An arginine projecting from a surface helix, next to a loop of polar and hydrophobic residues, marked the site on the target, a GPP34 family phosphoprotein from Cryobacterium. The binder was a helical miniprotein of 75 residues. All structures and binding outcomes here were computational predictions, and none was measured experimentally.

Target sequence: MTDATTSMPSIAEDVQLMLQQRPGQLEPDQIMPGAGALIELALEGRILTDPKAGFLTEPADNARLVVVDDSPTGSAMLDDALAAVSARRRPPFAYKVLQPVTVAVVPHLYVALVERGVVRETGGYPTGRDRLEIADESVFLERKSVLARARTLPATVSDPRIGAVIDLLRNNGTYRGETGLLSIIAGDWYPPAARDVISSILRGVRHMSTSQ

Starting binder sequence: MSETEKIKELIKGAQKEVAEQLPNLDVVSAYILLAALEEFLEEADKFISGGQSSEALKRALKGFREVIEIIKESQ

Folding the sequences together gives this model.
């Protein structure tokens, strides 16, 4: 018997929670929820990179995201994320789809956060357009602690989704830069099959964050 | 041993100490300890990257050690 209140947070949920600078207000980021959904799809083997041309020379142009399995995921949020990528005439570069995928994902994200009791609407539930506020500070602190542990003790973390939240926050500038020294705290969380596509998604986030 | 290698050894020691303490802590104490380790690691990265004086790193390391001592004394 599945209990939705005990399911693990998605990457999109955790990354959006960590982007809130004020505990009383939740505002959607324009690209980070979509990046989280894309990484989750990559971890599930739904998307890969296609070409290797320009490897590491132009991160925003290095690889296109190819949907290799568009069967239902079991998650309405991820199904809509897949559909947003598949709707393109050609496999897109990650930076081109971060915002469209976020648009598809955010309504599901808000419903999930309200259902978990992490946030509440200040108006009707669950409209997705009303102001959302943090409802439970202790749950928020718990998520902060999980992520602080992953950031500082990456060898203790086995869940690649937790690692993905850390990497997203590193690439959007929320976490201060980590250079060669702190490579000993960088996790090696991702299965090999997903590493290239996740790297392309992370480069897309960095591109959008530094040029915008 | 280079200064960078010495700092990396300090980081590994701090990570080991924190990993040993965490299972015995309530959530607030655990977060305080993790936040202190975060600050130390951030200042170490800034120092090694060549942009900062050693004073901020020394303060962060001292702060981390003080948190560790408080935790051990409360055990």
């Amino acid at each position: 018997m599945t209990d939705a209140t005990t399911s693990m947070p998605s990457i999109a949920e955790d990354v959006q929670l960590m982007l809130q600078q004020r505990p009383g207000q939740l505002e959607p980021d324009q690209i980070m929820p979509g990046a989280g959904a894309l990484i989750e799809l990559a971890l599930e083997g739904r998307i890969l990179t296609d070409p290797k041309a320009g490897f590491l020379t132009e991160p925003a142009d290095n690889a296109r995201l190819v949907v290799v399995d568009d069967s239902p995921t079991g998650s309405a949020m991820l199904d809509d994320a897949l559909a947003a990528v598949s709707a393109r005439r050609r496999p897109p570069f990650a930076y081109k789809v971060l915002q469209p995928v976020t648009v598809a994902v955010v309504p599901h994200l808000y419903v999930a956060l309200v259902e978990r009791g992490v946030v509440r609407e200040t108006g009707g539930y669950p409209t997705g357009r009303d102001r959302l506020e943090i409802a439970d500070e202790s749950v928020f602190l718990e998520r902060k602690s999980v992520l602080a542990r992953a950031r500082t003790l990456p060898a203790t973390v086995s869940d690649p989704r937790i690692g993905a939240v850390i990497d997203l926050l590193r690439n959007n500038g929320t976490y201060r830069g980590e250079t060669g020294l702190l490579s000993i705290i960088a996790g090696d969380w991702y299965p090999p099959a997903a590493r290239d596509v996740i790297s392309s998604i992370l480069r897309g986030v960095r591109h959008m964050s530094t040029s915008q | 041993m280079s200064e960078t290698e010495k700092i990396k050894e300090l980081i590994k020691g701090a990570q080991k100490e924190v990993a040993e303490q965490l299972p015995n802590l309530d959530v607030v104490s655990a977060y305080i300890l993790l936040a202190a380790l975060e600050e130390f690691l951030e200042e170490a990265d800034k120092f090694i990257s060549g942009g900062q004086s050693s004073e901020a790193l020394k303060r962060a390391l001292k702060g981390f050690r003080e948190v560790i001592e408080i935790i051990k004394e409360s055990q």

That arginine, target Arg151, formed salt bridges with binder Glu38 and Glu42. The binder's second helix ran along the target helix from Leu141 to Thr152 and reached the loop around Arg176 to Leu182, with the first helix alongside. Each round edited the parent sequence, meaning the best binder up to that point.

Round 1 changed leucine 57 to alanine in the binder's third helix, where the leucine had no lasting target contact. The variant ranked worse and was dropped. Ala57 also stayed off the target, but contacts shifted elsewhere, with binder Ile11 and Lys12 leaving target Ile184. The leucine may have supported the packing between binder helices.

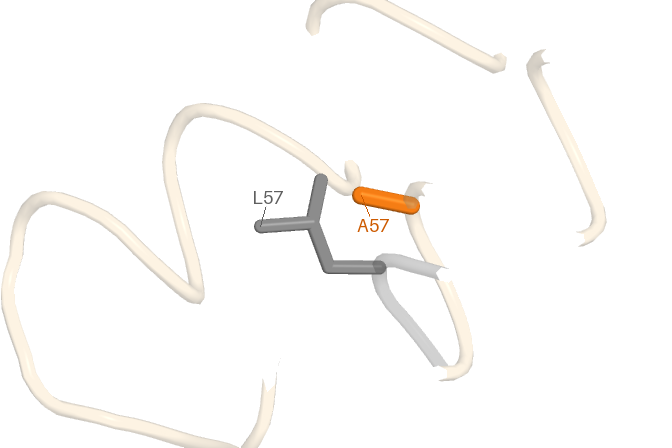
Leucine 57 to alanine, with the old side chain gray and the new one orange; target residues, blue in close-ups, were too distant to draw. These views use one predicted model apiece and draw its polar contacts as dashes; the text goes by what most predictions agree on, which may be fewer bonds.

Round 2 combined lysine 8 to phenylalanine, leucine 34 to serine and serine 49 to glutamate. Lys8 had rested on target Ile184 and Leu34 on Ala148 and Arg149, while Ser49 had hydrogen-bonded to target Thr179. This design ranked far worse and could not be placed reliably on the target. Loss of nonpolar packing at position 34 was one plausible cause, but the edits were not separated.

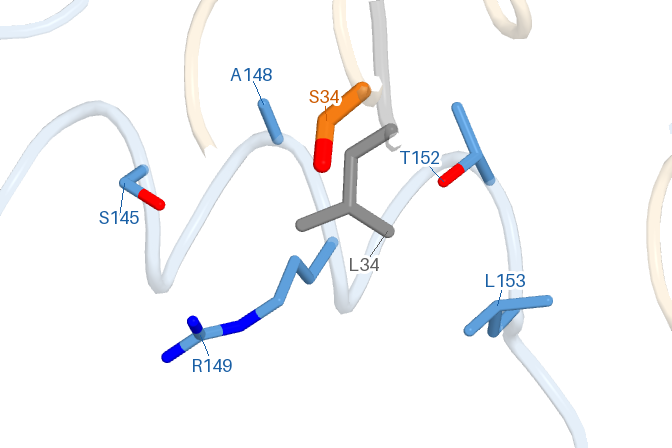
Leucine 34 to serine, near target Ser145, Ala148 and Arg149.

Round 3 brought lysine 8 to arginine, lysine 46 to alanine and glycine 50 to lysine. Lys8 had touched target Ile184, Lys46 had sat near the similarly charged target Arg176, and Gly50 had no regular partner. The result ranked better and became the parent sequence. Arg8 lay against target Leu181, while Ala46 and Lys50 made no lasting contact. Binder Leu41 reached target Leu182, and target Arg176 gained packing from Glu42 and a salt bridge from Glu43. Relief of charge repulsion may have helped, although no single edit could be credited.

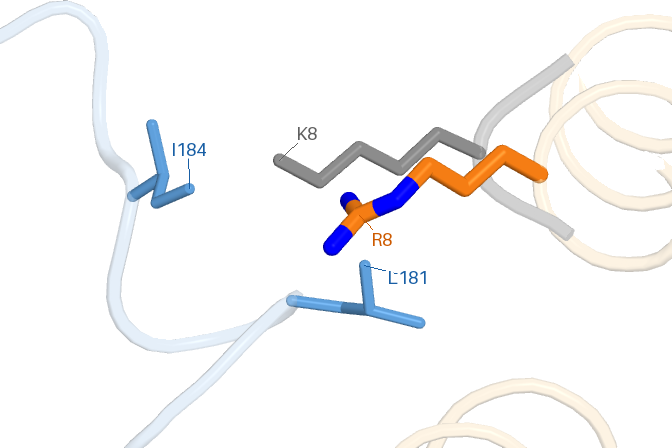
Lysine 8 to arginine, with target Leu181 and Ile184.

In round 4 the edit was leucine 34 to tyrosine, at a second-helix position lying across target Ser145, Ala148 and Arg149. It ranked worse than the parent sequence. Tyrosine touched the same residues, so the contacts offered no clear explanation; its larger ring perhaps fitted less well between the helices.

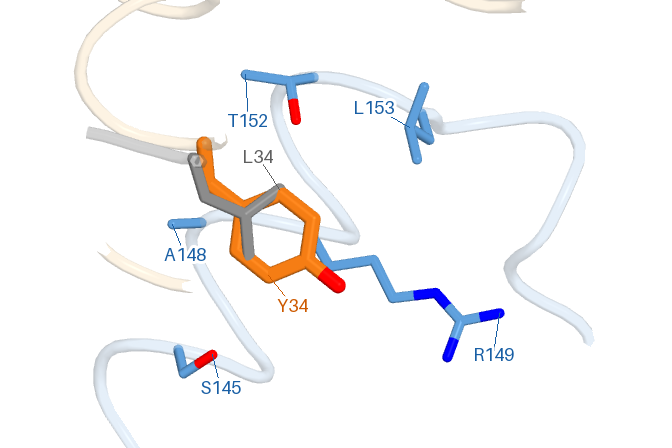
Leucine 34 to tyrosine, beside target Ser145, Ala148 and Arg149.

Round 5 took glutamate 38 to alanine. The glutamate had leaned on target Arg151 and Thr152 and formed a salt bridge with the arginine. A worse ranking followed. Alanine only grazed those residues, and although binder Ile48 gained contact with target Leu181, this apparently did not make up for the lost reach and polar pairing.

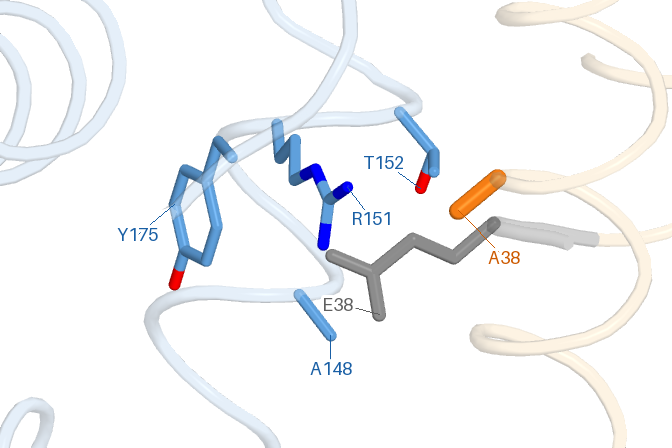
Glutamate 38 to alanine, with target Ala148, Arg151 and Thr152.

Round 6 joined glutamine 15 to arginine and lysine 16 to arginine, both in the first helix, with glutamate 38 to alanine. Gln15 had hydrogen-bonded to the backbone of target Thr152 and touched Leu153, Lys16 had no steady partner, and Glu38 had paired with target Arg151. The combination ranked far worse, and its position on the target was uncertain. Since the alanine alone had cost less, the arginines probably added harm, perhaps by disrupting the backbone hydrogen bond.

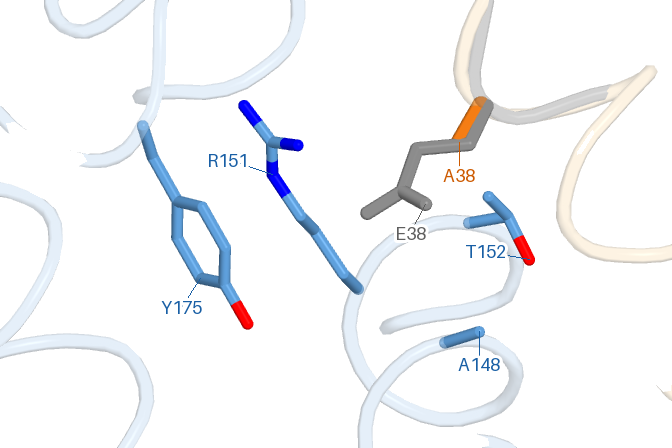
Glutamate 38 to alanine, overlaid on the earlier pose beside target Arg151 and Thr152.

Round 7 changed glutamate 38 to glutamine, removing the charge that had paired with target Arg151. The variant ranked about the same, and the parent sequence was retained. Glutamine kept the packing against target Arg151 and Thr152 and hydrogen-bonded to the arginine. Taken with the alanine result, this suggested that length and polar bonding mattered more here than charge.

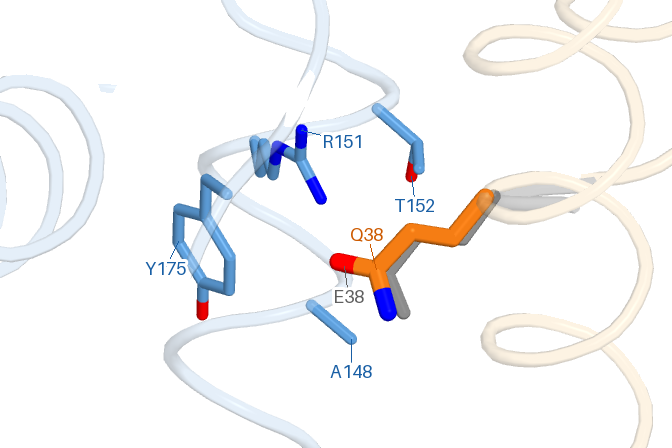
Glutamate 38 to glutamine, with target Arg151, Thr152 and Tyr175.

The edit in round 8 was aspartate 45 to histidine. This second-helix aspartate had nestled against target Gly177, Gly180 and Leu181, hydrogen-bonding to the Leu181 backbone. The design ranked far worse. Histidine touched target Gly177 and Glu178 without that bond, and binder Ile11, Leu41 and Glu42 lost packing on target Leu181, Leu182 and Arg151, respectively. A compact carboxylate suits the backbone amides of a loop, and the ring probably could not take its place.

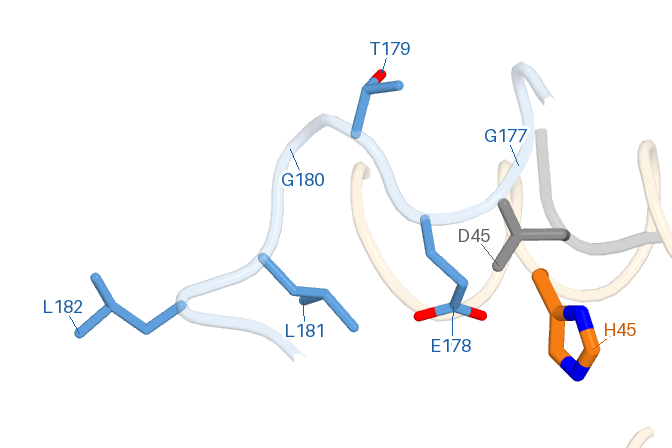
Aspartate 45 to histidine, at the target loop from Gly177 to Leu182.

Round 9 converted alanine 56 to arginine at a third-helix position with no persistent target contact. It ranked roughly level with the parent sequence and was not kept. Arg56 approached the like charge of target Arg176, while binder Asp45 gained a hydrogen bond to target Thr179 and Ile48 met target Leu181. These effects may have offset one another.

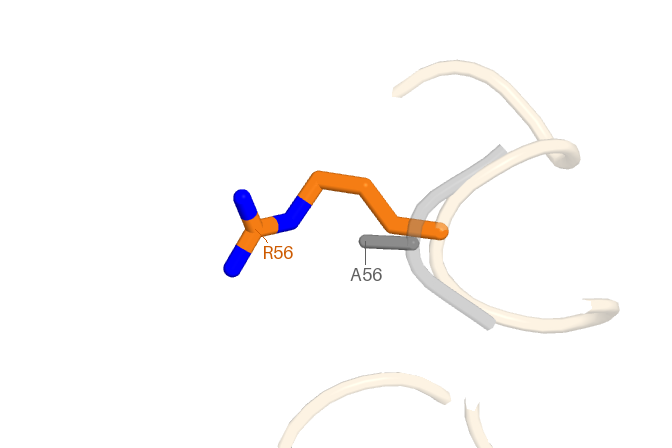
Alanine 56 to arginine, with no target residue near enough to draw.

Round 10 changed aspartate 45 to threonine, replacing the side chain bonded to the backbone of target Leu181. Ranking far worse, the variant yielded no dependable arrangement with the target. Threonine is small, so bulk alone seemed unlikely to explain the sensitivity of this position; the loop more probably favored the charge and geometry of aspartate.

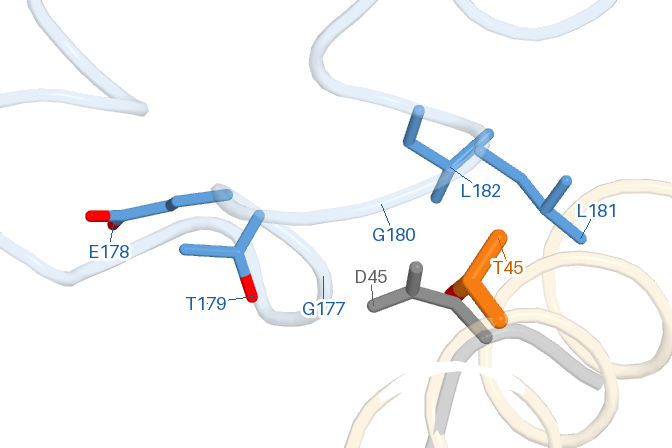
Aspartate 45 to threonine, overlaid on the earlier pose at target Gly177 to Leu182.

Round 11 combined leucine 22 to phenylalanine, valine 27 to alanine and tyrosine 31 to phenylalanine. Leu22 had brushed target Arg149 and Leu153, Val27 had touched target Leu141, and Tyr31 had covered target Leu141, Lys144 and Ser145. Together the edits ranked far worse, leaving the complex poorly defined. Added bulk at 22, reduced packing at 27 or the missing hydroxyl at 31 could each have contributed.

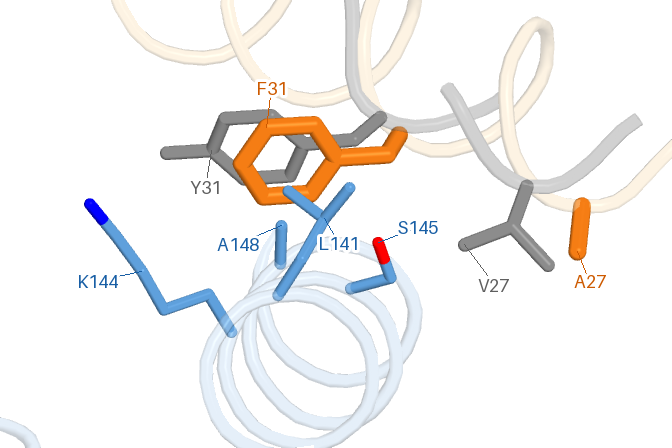
Tyrosine 31 to phenylalanine and valine 27 to alanine, overlaid on the earlier pose by target Leu141, Lys144 and Ser145.

Round 12 introduced leucine 37 to glutamine, glutamate 42 to aspartate and aspartate 45 to asparagine. Leu37 had pressed on target Thr152, Glu42 had bridged target Arg151 and Arg176, and Asp45 had bonded to the target loop. The variant ranked far worse, with no trustworthy placement. It had made a nonpolar contact polar, shortened one acid and neutralized another, and any of these might have been responsible.

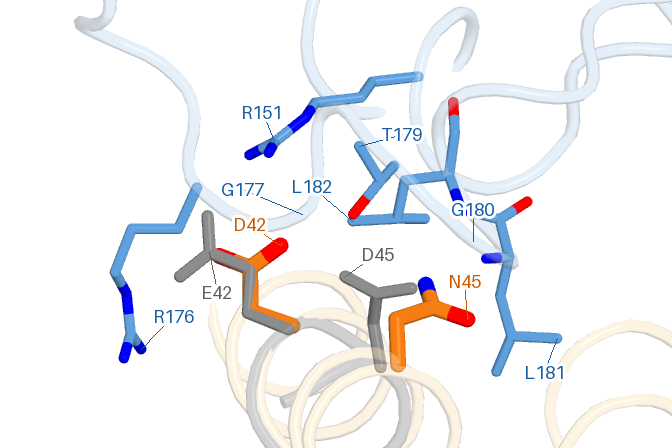
Aspartate 45 to asparagine and glutamate 42 to aspartate, overlaid on the earlier pose near target Arg151, Arg176 and Leu181.

In round 13, leucine 37 to threonine altered the second-helix side chain resting on target Thr152. This ranked far worse. Threonine still touched Thr152, and binder Leu34 lost contact with target Ser145, a modest change for so large a drop. The shorter, beta-branched residue may have filled the space poorly or destabilized the helix.

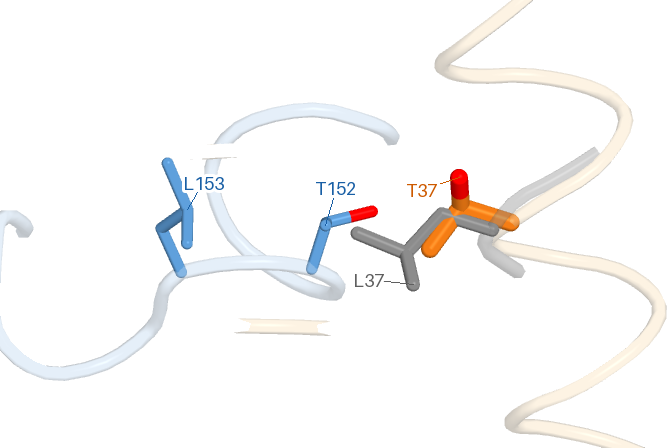
Leucine 37 to threonine, beside target Thr152 and Leu153.

Round 14 changed isoleucine 32 to arginine, at a second-helix position without sustained target contact. The design ranked better and was carried forward as the parent sequence. Arginine made no steady contact either, so the interface did not explain the gain. A charged, helix-favoring residue may simply have suited that part of the binder.

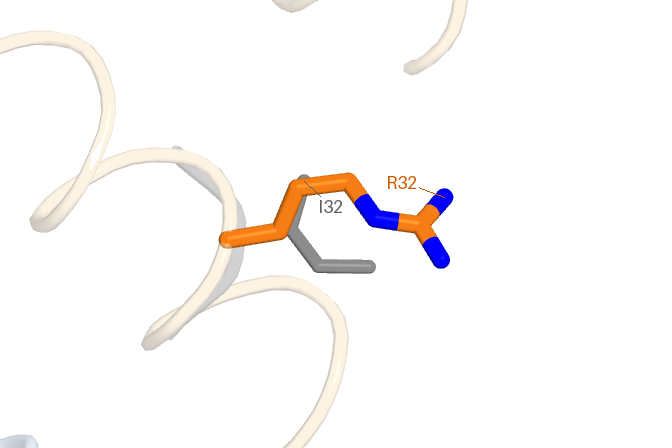
Isoleucine 32 to arginine, with no target residue within drawing distance.

Round 15 took glutamate 38 to tyrosine, at the position that met target Arg151 and Thr152. Against the new parent sequence it ranked far worse, and no reliable binding mode emerged. The ring was probably too bulky or rigid for a space that accepted glutamate and glutamine.

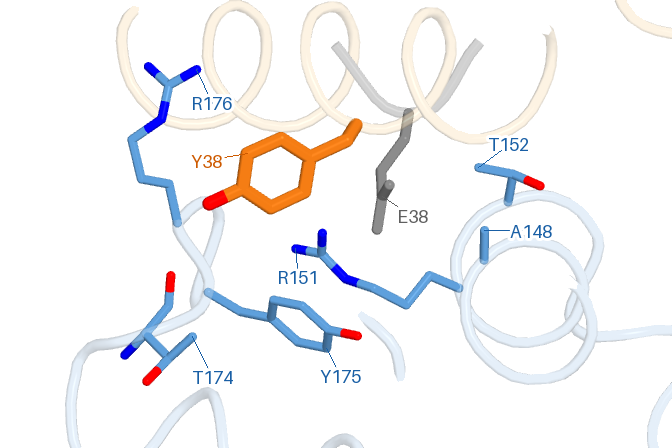
Glutamate 38 to tyrosine, overlaid on the earlier pose among target Arg151, Thr152, Tyr175 and Arg176.

The best design overall came from round 14 and ranked far better than the start, with a confidently predicted interface. It carried lysine 8 to arginine, isoleucine 32 to arginine, lysine 46 to alanine and glycine 50 to lysine.

Final binder sequence: MSETEKIRELIKGAQKEVAEQLPNLDVVSAYRLLAALEEFLEEADAFISKGQSSEALKRALKGFREVIEIIKESQ

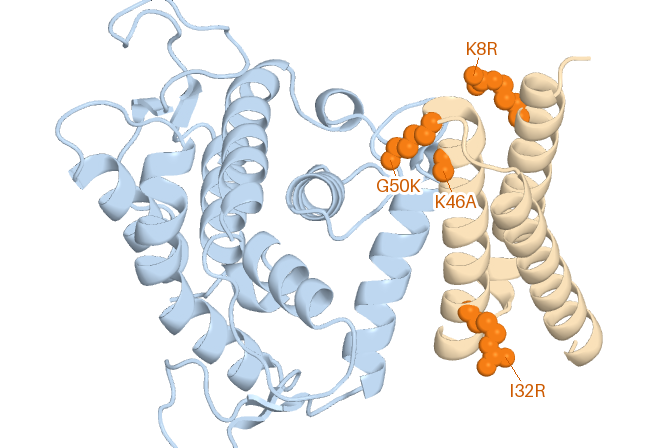
The final complex, with the target pale blue, the binder pale orange and side chains differing from the start as orange spheres.

The predictions favored a binder that laid Val27, Tyr31, Leu34, Leu37 and Leu41 along the target helix, supported by Gln15 at the backbone of target Thr152 and Ile11 on target Leu181. Leucine was preferred to tyrosine at 34 and to threonine at 37. Facing target Arg151 and Arg176, the best design presented glutamates at 38, 39, 42 and 43, and it had shed the nearby lysine at 46. Position 38 called for a long, flexible polar side chain, either glutamate or glutamine, and position 45 for aspartate against the target loop. The predictions argued against alanine or tyrosine at 38, histidine or threonine at 45, and trimming binder Leu57, even though it lay outside the interface.